A tyrosine sits among the methionines and other nonpolar side chains of a helical surface on our target, a TonB-dependent receptor from Pasteurellaceae (the sequence may be just one domain). A 91-residue minibinder meets this surface with its second and third helices. Nothing here has been made or tested: structures and binding effects alike are computed.

Target: MQKNILAVLFATVASFASAADLSATCKQYFSDIDEYVKAVPAEQSSMMKQQLDASKQQISAMPADTQEQACKQGIESLKQMKTMMPK

Starting binder: SKAFEEILEEAQEFMEELEEKMKGLNVPEAAQLHQKGLGYLMKYVKEKFKEKKKKDDEDEEEAEKELRSLFLLVFLLMHHYFIKYLAKKNN

Structure prediction before any mutation:
Amino acid sequence: MQKNILAVLFATVASFASAADLSATCKQYFSDIDEYVKAVPAEQSSMMKQQLDASKQQISAMPADTQEQACKQGIESLKQMKTMMPK
Amino acid sequence: SKAFEEILEEAQEFMEELEEKMKGLNVPEAAQLHQKGLGYLMKYVKEKFKEKKKKDDEDEEEAEKELRSLFLLVFLLMHHYFIKYLAKKNN
């Protein structure tokens, strides 16, 4: 009954291919923002994770230089948000 | 909370106006406008959230958690609008 291991491996390979489509800048951005989303209460974080996954999929479908533009803006915007957020 | 939802609706209206102003700008110009808009919007959100919460419970810890969640959601939605701009611009 462990034939689903192959399906999981294919899903993992697809995730790896999706990660291979993301630039280093985008990997850094999504790593940074994931830490913030994890700290949000579960009721709200589920919705944020769904939006974040949608953004990741949209960006991964873009050409590499467009991905760079999107994720560089995300990193700069994240820096801006961090200066305004109370800790 | 009602304050959370009302502020989010107002923020979304601002994002739609900003999206319209970004049309026709090149990527560096749109990025600059987007960052200025984000700064303005987060100041607005912070001020309005504190204003609406002053009449309620003074639990600062709970209000701070809700404000951080509101900031993060506003950030994610703002970035979504920038992604939309790029999709249209580079097509």
């Amino acid at each position: 009954m462990q034939k689903n291991i192959l399906a999981v491996l294919f899903a993992t390979v697809a995730s790896f291919a999706s990660a291979a489509d993301l630039s280093a800048t985008c990997k850094q951005y999504f790593s940074d923002i994931d830490e913030y989303v994890k700290a949000v209460p579960a009721e709200q974080s589920s919705m944020m994770k769904q939006q974040l996954d949608a953004s990741k999929q949209q960006i991964s479908a873009m050409p590499a230089d467009t991905q760079e533009q999107a994720c560089k803006q995300g990193i700069e915007s994240l820096k801006q948000m961090k200066t305004m957020m109370p800790k | 909370s009602k304050a959370f939802e009302e502020i989010l609706e107002e923020a979304q209206e601002f994002m739609e106006e900003l999206e319209e102003k970004m049309k026709g700008l090149n990527v560096p110009e749109a990025a600059q406008l987007h960052q200025k808009g984000l700064g303005y919007l987060m100041k607005y959100v912070k001020e309005k959230f504190k204003e609406k919460k002053k009449k309620d419970d003074e639990d600062e810890e709970e209000a701070e958690k809700e404000l951080r969640s509101l900031f993060l959601l506003v950030f994610l939605l703002m970035h979504h609008y920038f992604i939309k701009y790029l999709a249209k611009k580079n097509n």

That tyrosine is the target's Y29. Each design makes substitutions in the template, the best binder so far.

## Design 1: positions 71 and 75

Here's what F to L at position 71 and F to H at position 75 do to this binder: they raise its predicted affinity. On helix 3, H75 keeps the phenylalanine's contacts with the target's Y29, I33, S77, L78 and M81, and adds a hydrogen bond to Y29. L71 reaches the target's M84 as well as M85. Either could account for the gain, and both enter the template.

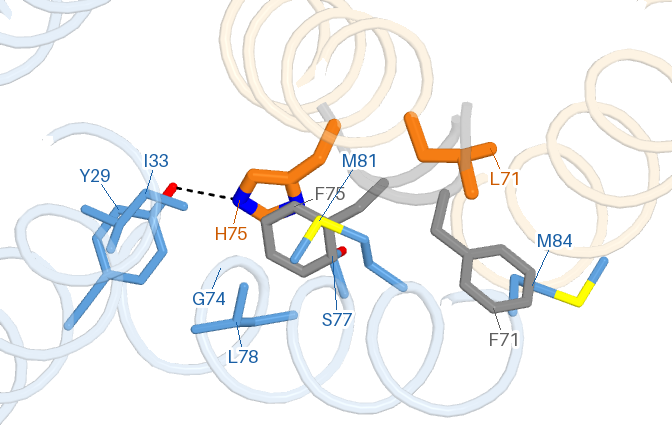
F to H at 75 and F to L at 71 beside the target's Y29, M81 and M84, with old side chains gray, new ones orange and target residues blue. Here and below, any dashes link polar atoms that lie close in one sampled model; some don't hold up in repeat predictions, and the text doesn't count them.

## Design 2: positions 12, 69 and 73

Q to H at position 12, S to D at 69 and L to E at 73 leave predicted binding about as it is. D69 trades a hydrogen bond to the target's Q44 for contact with V40, while E73 only grazes M48, which the leucine lay against. Position 12, on helix 1, has little contact either way. The lost interactions seem dispensable, and the template stands.

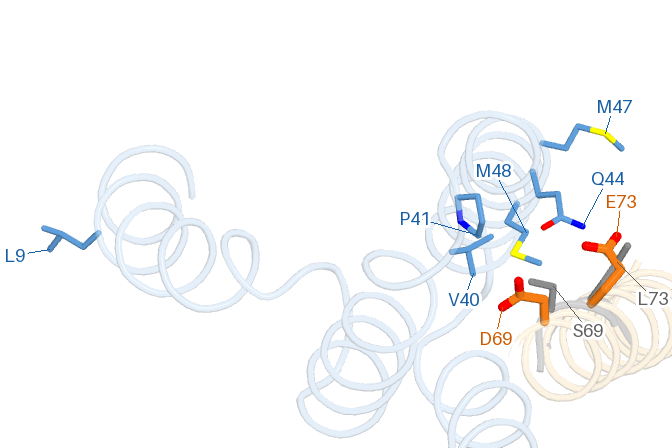
S to D at 69 and L to E at 73, with the target's V40, Q44 and M48.

## Design 3: positions 75 and 86

The next mutant has H to Y at position 75 and L to H at 86; predicted binding is greatly diminished. Y75 keeps the histidine's partners and adds a hydrogen bond to the target's G74 backbone, and H86 adds M62. Helix 2 loses some contacts, but the size of the drop is not well explained. Tyrosine may crowd its site, or histidine may be too polar at 86. Neither is kept.

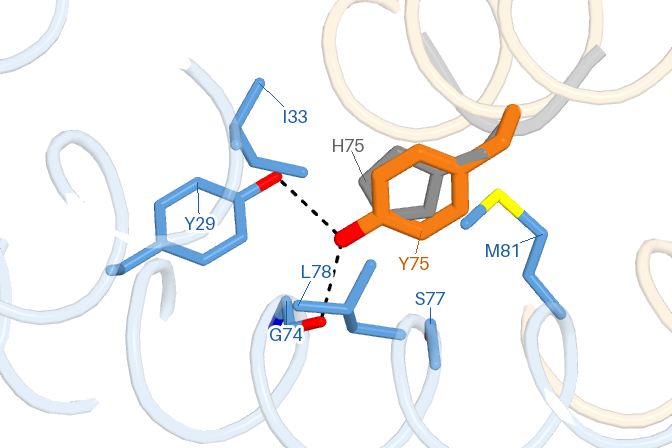
H to Y at 75, among the target's Y29, I33, G74 and M81.

## Design 4: positions 35, 69 and 71

With Q to L at position 35, S to L at 69 and L to M at 71, modelled affinity stays about where it was. On helix 2, L35 replaces a hydrogen bond to the target's S77 with simple packing, while its backbone still bonds to Q80. L69 exchanges the bond to Q44 for contact with V40, Q44 and M48, and M71 keeps leucine's partners. These look like even trades, and the template is unchanged.

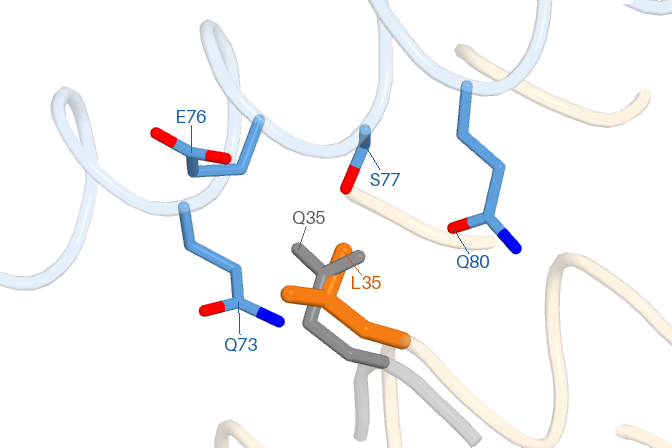
Q to L at 35, with the target's Q73, E76, S77 and Q80.

## Design 5: positions 8 and 72

For the variant with L to F at both positions 8 and 72, we'd expect weaker binding than the template's. F72 adds the target's V40 to leucine's contacts with I33, Y36, V37, M48 and M81, but the binder's H75 and L76 both lose I33. The ring may be wedging its neighbors away, although F8, which gives up a contact with the target's I5, could also contribute. Both leucines stay.

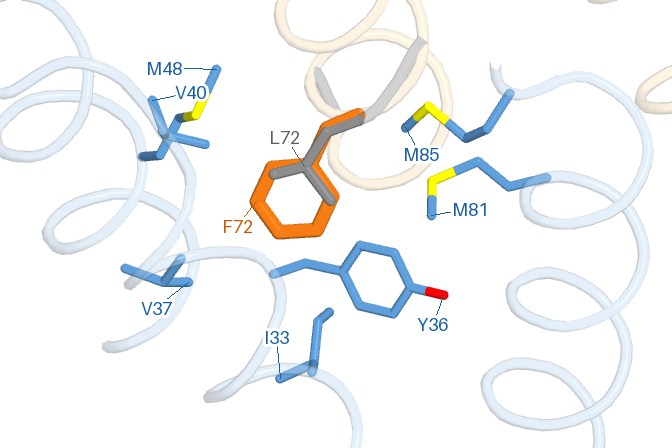
L to F at 72, surrounded by the target's I33, Y36, V37, V40 and M48.

## Design 6: positions 5 and 42

Here's what E to D at position 5 and M to Y at 42 do: they leave predicted affinity essentially unchanged. Y42 retains the target's M81 and M84, adds Q80 and hydrogen-bonds to the S77 backbone. Losses at the binder's Q35, L38 and H75 may offset this. Position 5 is peripheral before and after, and neither substitution goes forward.

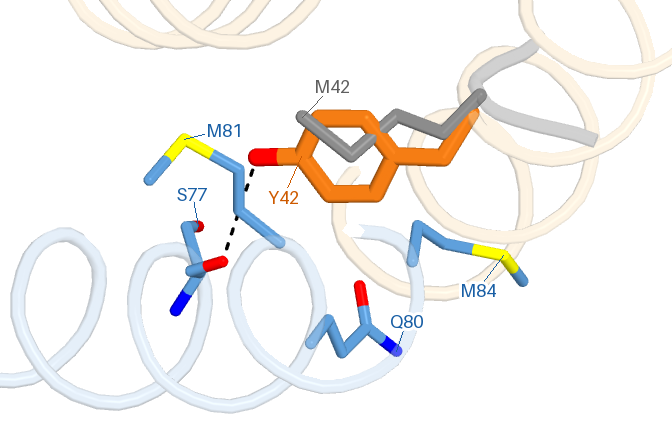
M to Y at 42, near the target's S77, Q80, M81 and M84.

## Design 7: positions 64, 69 and 79

E to K at position 64, S to R at 69 and H to F at 79 strengthen binding in the model. The histidine at 79 hydrogen-bonded to the target's Y29 and the backbone of A70. Phenylalanine gives up those bonds, stays against Y29 and G74, and reaches F30, S55 and I59, a largely nonpolar pocket that plausibly suits it better. R69 keeps the bond to Q44 while lying along V40, and K64 finds P86 where glutamate had no stable partner. We can't apportion the credit, and all three join the template.

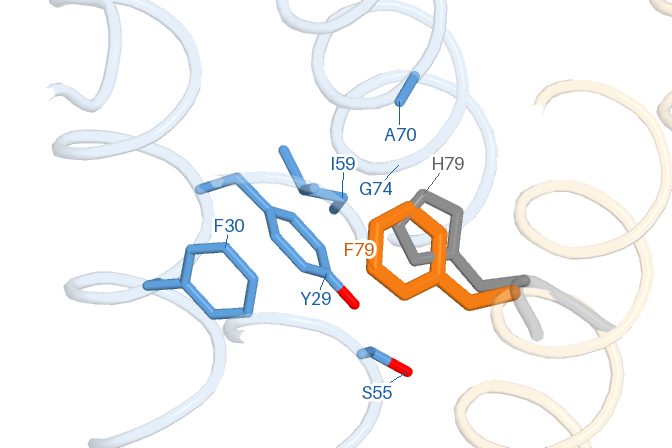
H to F at 79, with the target's Y29, F30, S55 and I59.

## Design 8: positions 38, 69 and 82

This mutant carries L to Y at position 38, R to I at 69 and F to Y at 82; computed binding is preserved. Y38 gains a hydrogen bond to the target's S77 backbone, and Y82 gains one to its Q69. I69 leaves Q44 and rests on V40 and P41. New bonds to exposed groups must compete with water, which may limit their value. We keep the template.

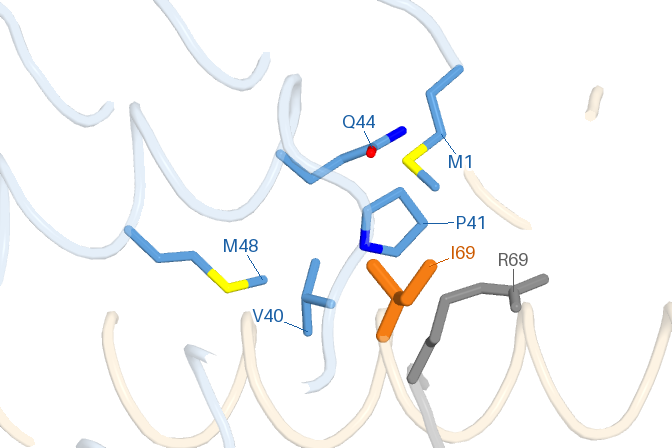
R to I at 69, beside the target's V40, P41 and Q44.

## Design 9: positions 27, 86 and 90

With V to K at position 27, L to V at 86 and N to W at 90, predicted affinity falls. K27 loses the target's Q69. The shorter V86 touches only M62, abandoning T66, Q69 and A70, while W90 covers T66 and Q69 but forfeits asparagine's hydrogen bond to T66. Together they seem to loosen this end of the interface, and all are dropped.

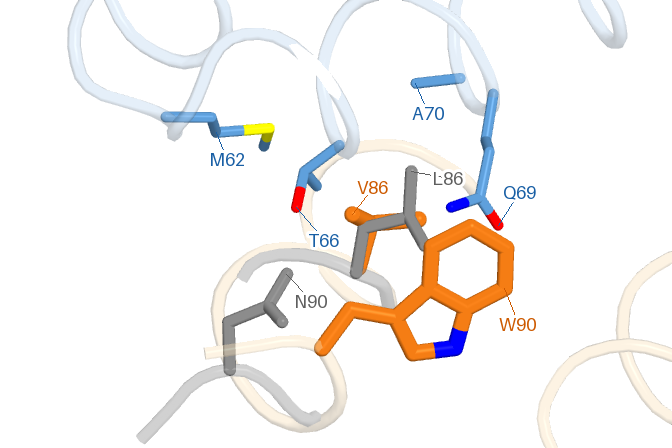
L to V at 86 and N to W at 90, with the target's M62, T66, Q69 and A70.

## Design 10: positions 31 and 69

For A to L at position 31 with R to W at 69, we'd expect binding to be weaker than the template's. L31 touches the target's Q73 but loses alanine's backbone hydrogen bond to it, and the binder's V27 and Q35 lose contacts too, suggesting that bulk displaces helix 2. W69 spreads over the target's V40, P41 and Q44 without arginine's hydrogen bond. Design 8 tolerated losing that bond, so I suspect position 31, though tryptophan's size may matter. Neither is retained.

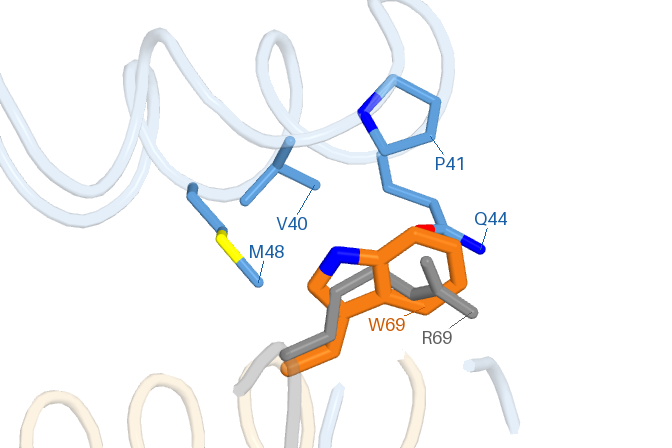
R to W at 69, against the target's V40, P41 and Q44.

## Design 11: positions 38, 68 and 73

Here's what L to F at position 38, R to Y at 68 and L to A at 73 do: they hold modelled affinity about level. F38 adds the target's M81. Y68 swaps hydrogen bonds to the P86 and K87 backbone for one to the Y36 backbone, and gains packing on Y36, A39 and V40. A73 scarcely reaches M48, again suggesting that this contact matters little. The template carries on.

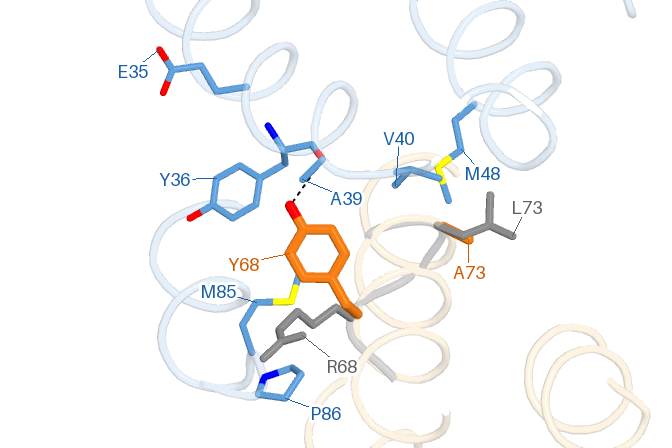
R to Y at 68 and L to A at 73, with the target's Y36, V40, M48 and P86.

## Design 12: positions 76 and 87

L to M at position 76 and A to K at 87 leave predicted binding much as it is. M76 keeps the target's M48 and L52 and exchanges I33 for Q51, apparently an adequate nonpolar substitute. K87 reaches M62, which alanine only brushed. With no net gain, neither is adopted.

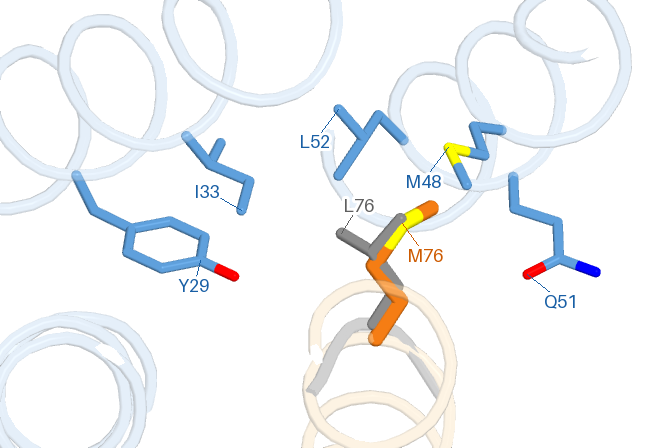
L to M at 76, among the target's I33, M48, Q51 and L52.

## Design 13: positions 79, 80 and 86

This mutant combines F to T at position 79, H to Q at 80 and L to F at 86; predicted binding is diminished. T79 hydrogen-bonds to the target's Y29 but vacates the pocket around F30, S55 and I59, the likeliest cost. The new glutamine at 80 loses histidine's bond to the target's Q51. F86 adds M62, while the binder's N90 loses its bond to T66. The template stays.

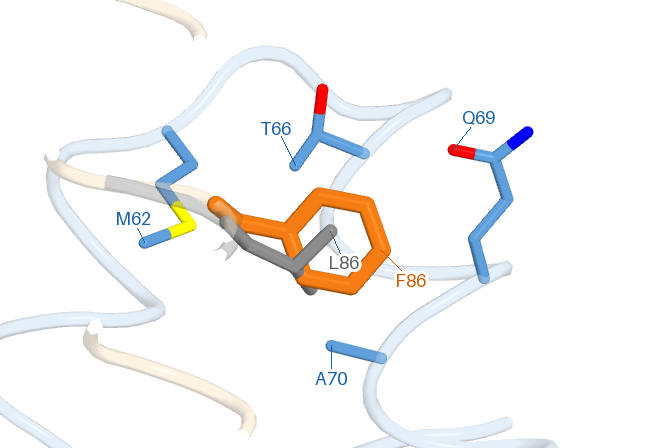
L to F at 86, beside the target's M62, T66, Q69 and A70.

## Design 14: positions 76 and 87

With L to I at position 76 and A to E at 87, computed affinity stays about where it was. Like methionine, I76 trades the target's I33 for Q51 and keeps M48 and L52. E87 gains a hydrogen bond to Q58. Either charge seems acceptable at this edge, and the template is unchanged.

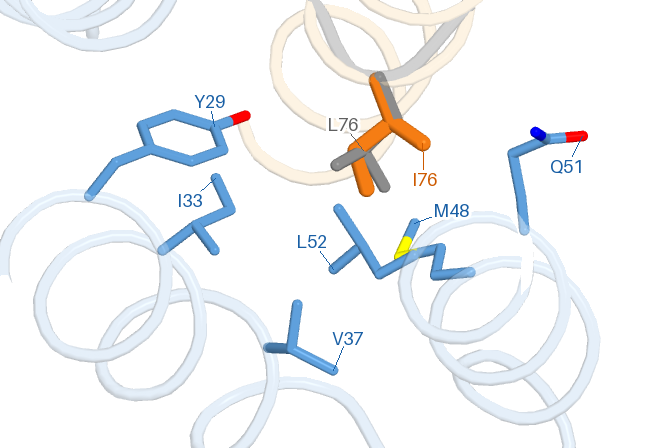
L to I at 76, with the target's I33, M48, Q51 and L52.

## Design 15: positions 27 and 79

For V to H at position 27 with F to S at 79, we'd expect weaker binding than the template's. H27 keeps valine's contact with the target's Q69, whereas S79 hardly reaches Y29 and loses the ring's other partners. As with threonine, an underfilled pocket is the probable cause. Both are discarded.

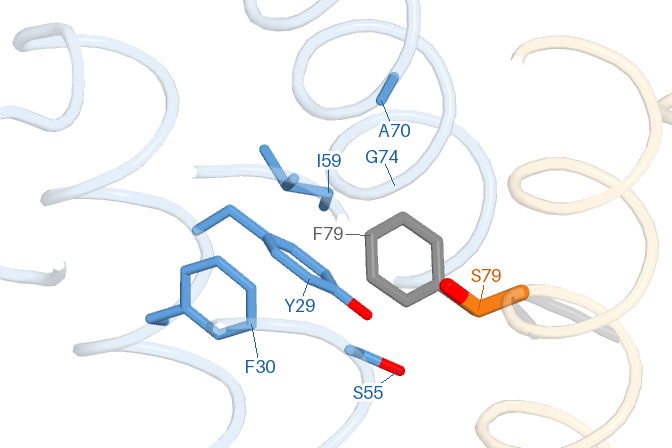
F to S at 79, with the target's Y29, F30, S55 and I59.

## Design 16: positions 35, 39 and 73

Here's what Q to R at position 35, G to W at 39 and L to Y at 73 do: they leave predicted affinity about the same. R35 gains a hydrogen bond to the target's Q73 but loses E76. W39 reaches M84, where glycine only skirted Q80, and Y73 adds M47 to M48. The extra bulk appears to be accommodated without benefit, so the template stands.

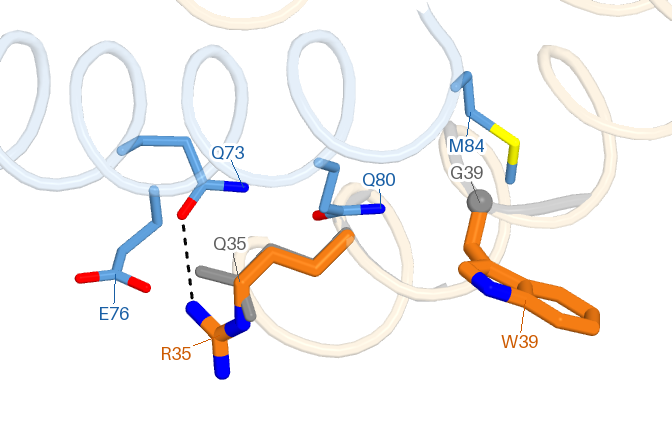
Q to R at 35 and G to W at 39, with the target's Q73, E76, Q80 and M84.

## What the target wants

The best binder is design 7, predicted to bind better than the start through a confidently modelled interface. It carries K64, R69, L71, H75 and F79.

Final binder: SKAFEEILEEAQEFMEELEEKMKGLNVPEAAQLHQKGLGYLMKYVKEKFKEKKKKDDEDEEEAKKELRRLLLLVHLLMFHYFIKYLAKKNN

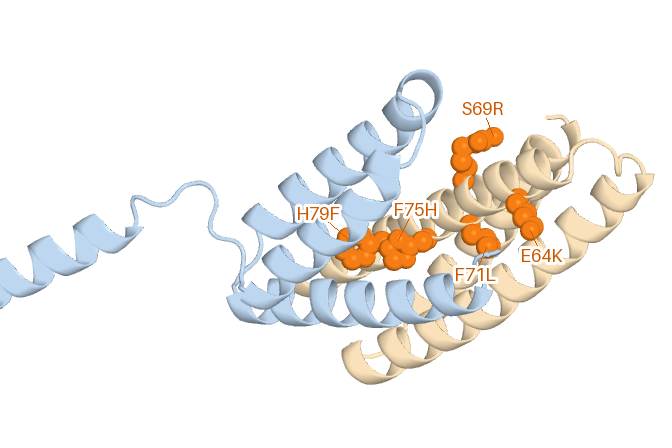
The final complex, with the target pale blue, the binder pale orange and side chains that differ from the start as orange spheres.

Because substitutions came in groups, preferences at single positions are inferences. The predictions favor a well-fitted core on binder helix 3, with histidine at 75 bonding to the target's Y29 and phenylalanine at 79 filling the pocket beside it. They favor leucine at 72, leucine or methionine at 71 against the target's M84 and M85, and a medium nonpolar side chain at 76 against M48 and L52. Toward the helix's end, leucine at 86 and asparagine at 90 hold the target's T66, while on helix 2 a small residue at 31 lets the backbone bond to Q73.

The best design also has lysine at 64 and arginine at 69, though 69 accepts several chemistries. Binder positions 35, 38, 42, 68, 73 and 87 are similarly forgiving, and extra contacts there bring no clear predicted gain. The predictions argue against small polar residues at 79, larger rings at 72 or 75, bulk at 31 and replacing the leucine at 86.